An alanine ends the target chain, just past a strand, and both chains of the starting antibody Fv reach it. The target is a bacterial protein annotated as a predicted transcriptional regulator, possibly a single domain of it. All structures and binding outcomes here are computed, and none has been measured.

Target sequence: MAIKRVVAWQIAQEMKAQHLSKTALAQKMHTSRAALNRLLDETDTSLTLTTLTSAAKALGKNLRIELA

Starting Fv: VH: QVQLVQSGAEVKKPGSSVKVSCKASGGSINDYDISWVRQAPGQGLEWMGWILPLLGLTNYAQKFQGRVIITADESSNTAYMELNSLKSEDTAVYYCAKSDISFKGLFTIQLDLYLDIWGQGTMVTVSS VL: DIVLTQTPLSLPVSLGDQASISCRSSQSLVYSNGNTYLHWYLQKPGQSPKLLIYKVSNRFSGVPDRFSGSGSGTDFTLKISRVEAEDLGVYFCSQVGSDFPSTFGAGTKLELK

Numbering is sequential along each chain. H: and L: mark the binder's heavy and light chains, and residues without a prefix belong to the target. At the start, CDR-H3 pairs backbone to backbone with the target from R64 to that terminal A68, while CDR-H2 touches I3, L47, L49 and L52. Each candidate is built on the current lead, initially the starting Fv, and compared with it.

H:K104H with H:Q110R, both in CDR-H3, makes no predicted difference to complex formation. H:K104 gives up its salt bridge to E66, which the histidine only grazes, while H:R110 turns the glutamine's hydrogen bond to E66 into a salt bridge. The charge pair has moved, which may explain the draw. Neither swap is kept.

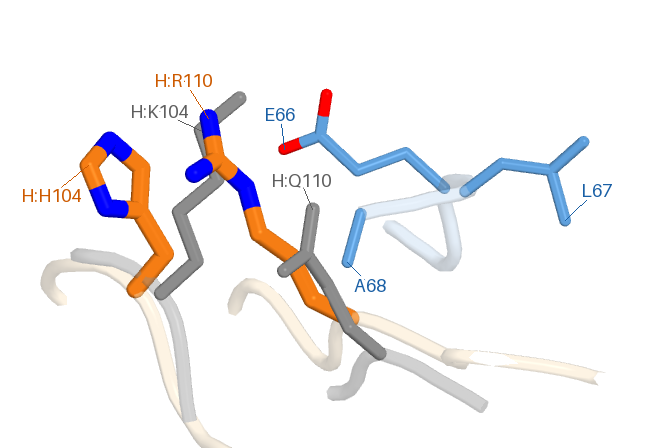
H:Q110R and H:K104H near E66, L67 and A68, with old side chains gray, new ones orange and target residues blue. Only one of the repeated predictions is pictured each time, with dashes for its possible hydrogen bonds; the text goes by what most predictions agree on, which may be fewer bonds.

Under H:D33L, H:L54F and H:L106D, predicted binding is better, and this becomes the current lead. In CDR-H3, H:L106 lay against Q10 and K61, whereas the aspartate forms a salt bridge with K61. In CDR-H2, H:F54 covers I3 and L47 as the leucine did, with a larger hydrophobic face. Position H:33 has no steady contact either way. The gain cannot be assigned to one swap.

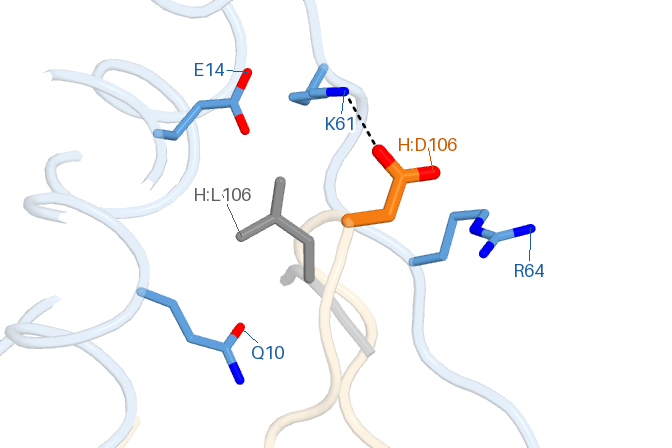
H:L106D with Q10, E14, K61 and R64.

If H:K104D and H:Q110R are made, the binder is expected to bind better, and both are carried forward. H:R110 again replaces a hydrogen bond to E66 with a salt bridge. H:K104 no longer reaches E66 in the current lead, so removing it now sacrifices no charge pair; lysine and aspartate alike just brush Q10. The improvement comes even though the bridge from H:D106 to K61 disappears.

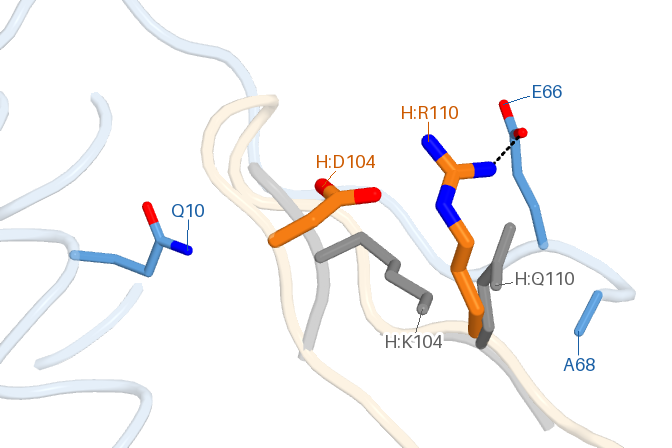
H:Q110R and H:K104D with Q10, E66 and A68.

As a variant of the current lead, H:F107N with L:Y31N is a far weaker predicted binder and is dropped. H:F107 in CDR-H3 nestles among I11, E14, A56, L59 and K61, and L:Y31 in CDR-L1 rests on L67. With the asparagines, the complex cannot be modelled reliably. A small polar amide is plausibly a poor substitute for a ring in such hydrophobic surroundings.

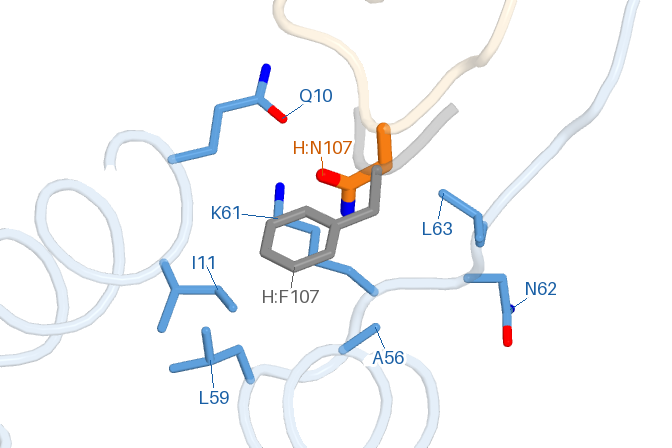
H:F107N with Q10, I11, A56, L59 and K61 to L63.

For H:I101S with H:L113P, both in CDR-H3, computed binding is likely on par with the current lead, which stays. The serine loses most of the isoleucine's contact with I3, but H:F103 now leans on I3 and may compensate. Proline keeps the leucine's nonpolar contact with L67.

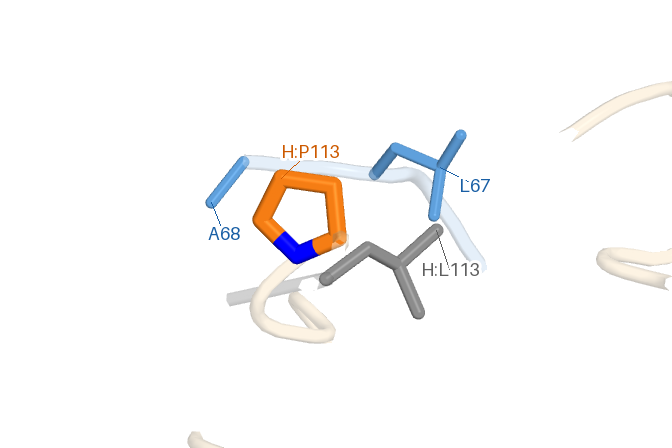
H:L113P with L67 and A68.

H:L57I with L:N35Q brings a predicted gain in complex formation and becomes the current lead. In CDR-H2, H:L57 only skims I65, whereas the isoleucine settles against L49, and nearby H:L55 regains L52. In CDR-L1, asparagine and glutamine both have minimal contact with A68. Closer hydrophobic packing by CDR-H2 is the likelier explanation, though the swaps are not separated.

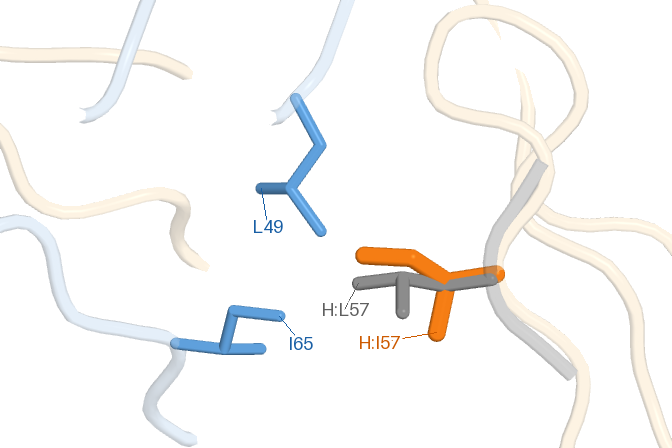
H:L57I with L49 and I65.

Under H:N30S, L:Y31G and L:Q35N, modelled binding is better, and all three are kept. The restored L:N35 hydrogen bonds to the backbone of A68, which the glutamine hardly reached. Glycine gives up the tyrosine's contact with L67, so that ring appears dispensable. Position H:30 in CDR-H1 stays marginal to I3. Elsewhere, K4 gains packing from H:F54 and a salt bridge from framework residue H:E74, and either may contribute.

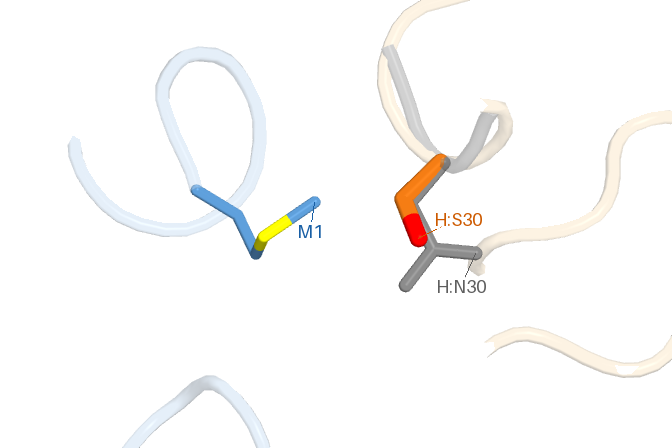
H:N30S with M1.

If H:F107L and H:R110I are made, the binder is expected to bind far worse, so both are discarded. The swaps remove the ring lodged between I11, A56 and L59 and the charge paired with E66, and no dependable complex emerges. Leucine is still hydrophobic but may fill too little space, while isoleucine offers an acidic partner nothing to pair with.

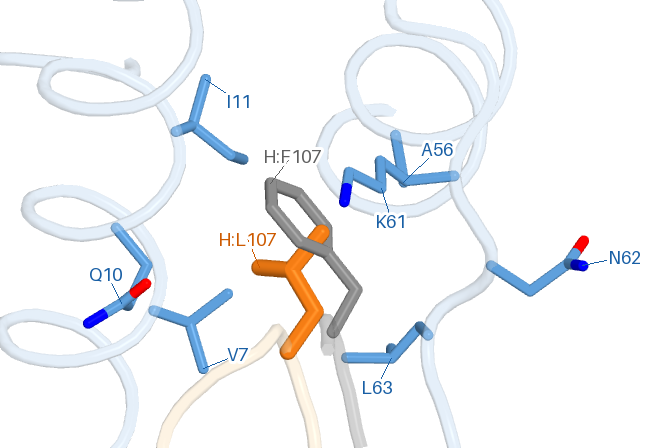
H:F107L with V7, Q10, I11, A56 and K61 to L63.

H:R110Q with L:S102A is a weaker predicted binder than the current lead and is not kept. Glutamine reduces the salt bridge with E66 to a hydrogen bond and loses the packing on A68. Position L:102 in CDR-L3 has no steady contact in either form. This suggests that arginine is worth having despite the like charge of R64 nearby, although CDR-L3 also loses packing on I65 and L67.

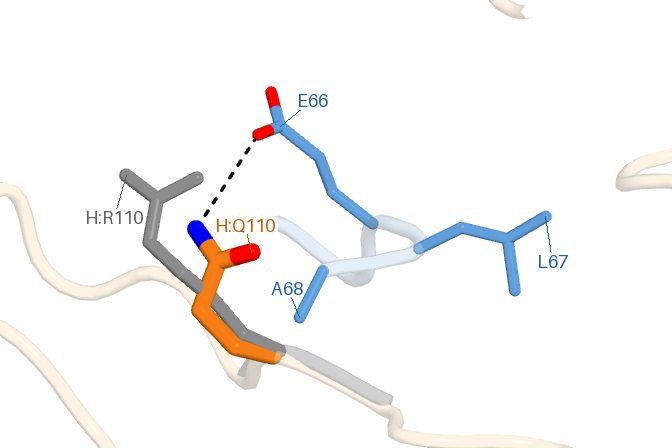
H:R110Q with E66, L67 and A68.

For H:D104S with H:L111I, both in CDR-H3, computed binding is likely level with the current lead, which is unchanged. Serine brushes Q10 as aspartate did, so a negative charge at H:104 seems unnecessary. Isoleucine preserves the leucine's packing on I65 and its backbone hydrogen bonds with E66 and A68.

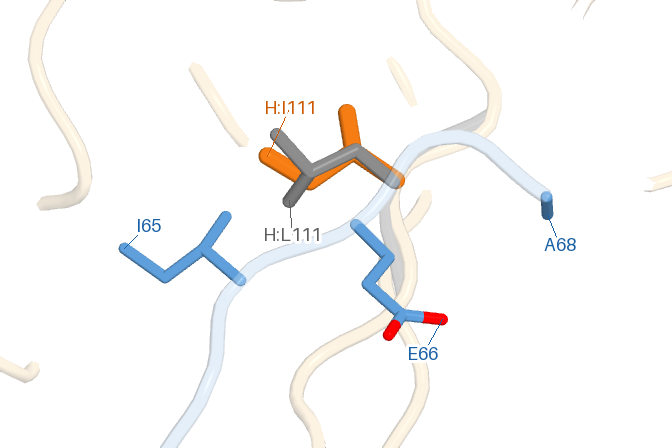
H:L111I with I65, E66 and A68.

H:I101A with H:T108S in CDR-H3 means a large predicted loss in complex formation, and neither is retained. Alanine nearly lets go of I3. Serine keeps the threonine's hydrogen bond to R64 but, lacking the methyl group, no longer packs against R64 and E66. Since a small residue at H:101 was tolerated earlier, suspicion falls on H:T108S, though it is not tested alone.

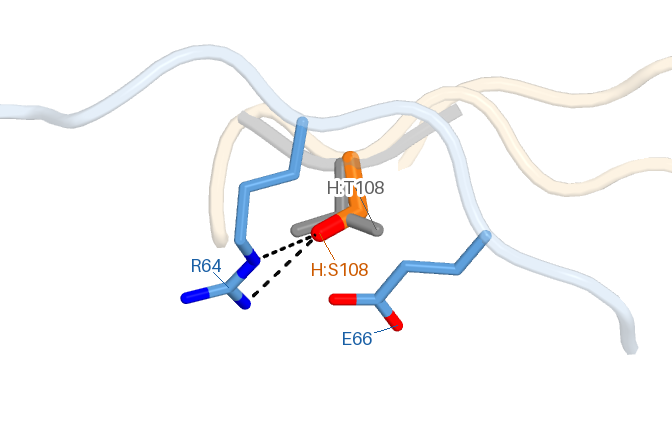
H:T108S with R64 and E66.

Under H:I101V and H:F107L, predicted binding is far worse, and the current lead stands. Valine still packs on I3. H:L107 keeps the backbone pairing with R64 and the contacts with A56 and K61, but falls short of I11, E14 and L59. The likely reading is that this pocket needs the size and shape of the ring as well as its hydrophobicity.

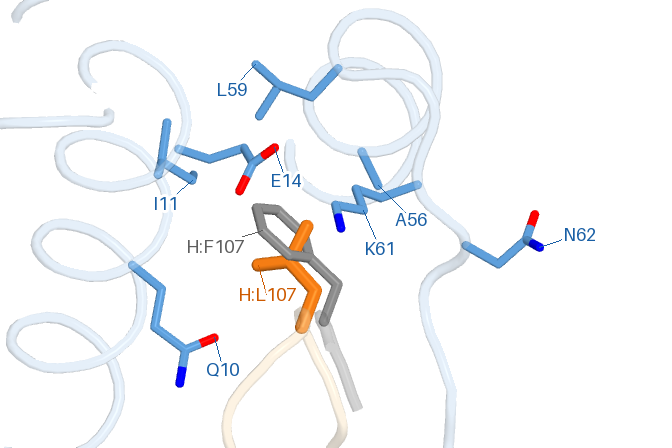
H:F107L with Q10, I11, E14, A56, L59, K61 and N62.

If H:D31S, H:L111V and L:Y37W are made, the binder is expected to bind far worse, and all are set aside. In CDR-H1, serine keeps the hydrogen bond to the I3 backbone and adds one to M1, but loses A2. Valine holds the strand pairing while shifting from I65 to L67. In CDR-L1, tryptophan packs on A68 but gives up the tyrosine's packing on L67 and its hydrogen bond to the A68 backbone. Any of these losses could matter.

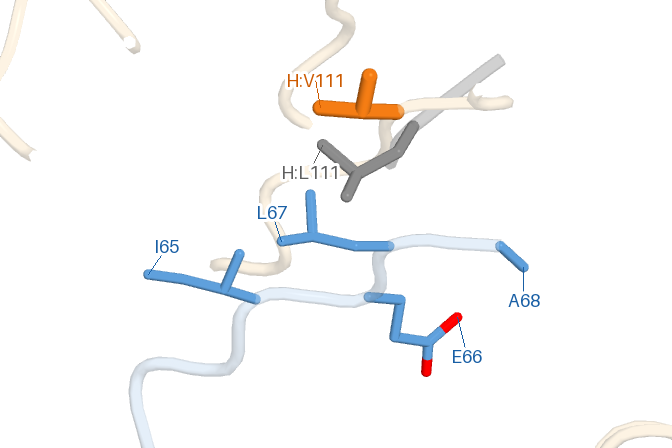
H:L111V with I65, E66, L67 and A68.

As a variant of the current lead, the CDR-H3 combination H:S102G, H:I109L and H:L111I is a far weaker predicted binder and is dropped. H:L109 keeps the isoleucine's packing on I65 and backbone bonds with R64 and E66, and H:102 remains peripheral to I3. This time H:I111 moves from I65 to L67, and both L:N35 and L:Y37 lose their hydrogen bonds to A68. H:L111I was tolerated before, so a more flexible loop or altered branching at H:109 may be unsettling the strand.

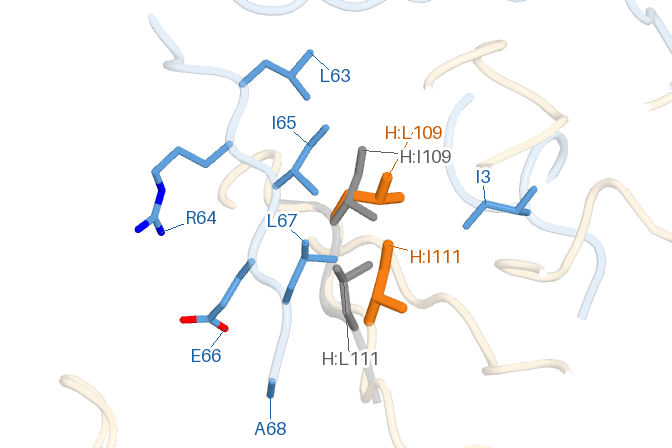
H:I109L and H:L111I with I3 and L63 to A68.

For H:L55Q, H:S102A and H:F107Q, computed binding is likely far looser, and none is carried forward. H:L55 had covered L49 and L52, H:F107 had filled its pocket, and H:S102 had scarcely met I3. The variant yields no trustworthy placement on the target, plausibly because polar amides now face hydrophobic surfaces at both H:55 and H:107.

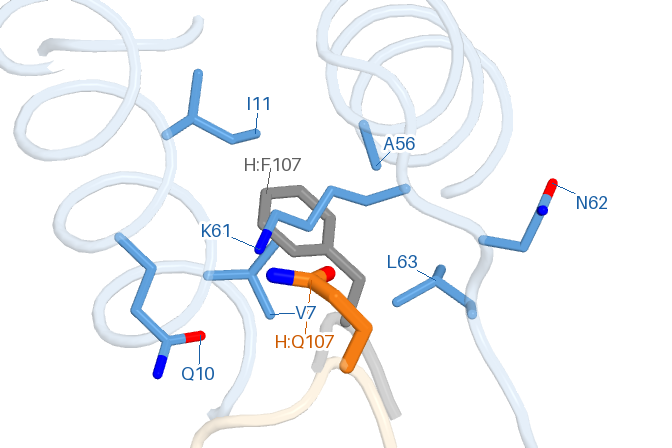
H:F107Q with V7, Q10, I11, A56 and K61 to L63.

H:R110T with L:N35E leads to a large predicted loss in complex formation and is not adopted. Threonine still touches A68 but forms no salt bridge with E66. Glutamate loses the asparagine's hydrogen bond to the A68 backbone, and L:Y37 loses its own. An acid may be unwelcome near the target's terminal carboxylate, although the two swaps cannot be weighed separately.

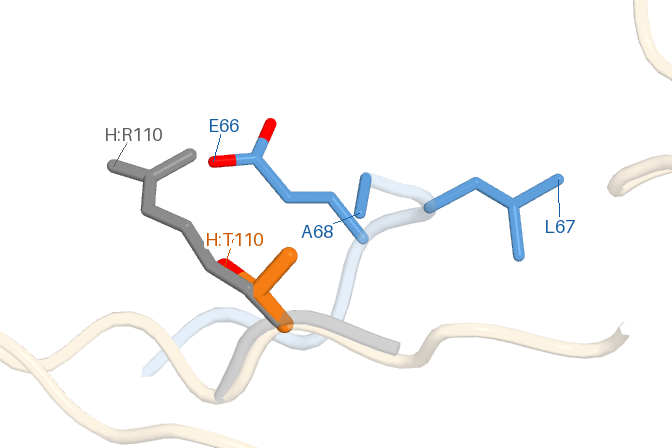
H:R110T with E66, L67 and A68.

The best design overall carries H:N30S, H:D33L, H:L54F, H:L57I, H:K104D, H:L106D, H:Q110R and L:Y31G, with L:N35 back to its starting identity. It is predicted to bind far better than the starting Fv, with a confidently modelled interface.

Final Fv: VH: QVQLVQSGAEVKKPGSSVKVSCKASGGSISDYLISWVRQAPGQGLEWMGWILPFLGITNYAQKFQGRVIITADESSNTAYMELNSLKSEDTAVYYCAKSDISFDGDFTIRLDLYLDIWGQGTMVTVSS VL: DIVLTQTPLSLPVSLGDQASISCRSSQSLVGSNGNTYLHWYLQKPGQSPKLLIYKVSNRFSGVPDRFSGSGSGTDFTLKISRVEAEDLGVYFCSQVGSDFPSTFGAGTKLELK

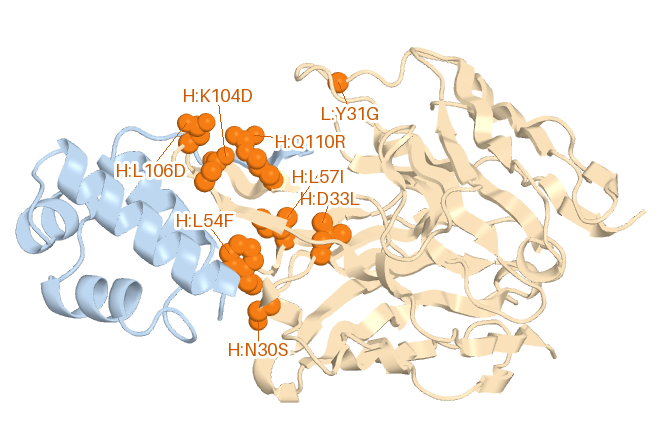
The whole final complex, target pale blue and binder pale orange, with side chains that differ from the start as orange spheres.

The predictions favor a CDR-H3 that pairs with the target's R64 to A68 segment through the backbones of H:107, H:109 and H:111. They favor phenylalanine at H:107 for the pocket around I11, A56 and L59, as every candidate replacing it fares far worse, albeit always with other swaps. Along the strand, they favor threonine at H:108, arginine at H:110 opposite E66, and hydrophobic side chains on I65 from H:I109 and leucine or isoleucine at H:111.

Around that core, they favor hydrophobic residues at H:54, H:55 and H:57 over I3, L47, L49 and L52, and hydrogen bond donors for the A68 backbone at L:N35, L:Y37 and L:K55. Positions H:104 and L:31 look more forgiving. The changes to avoid, as far as these combined swaps show, are a smaller or polar residue at H:107, loss of the positive charge at H:110, and anything that loosens the packing along the strand or the light chain's hold on A68.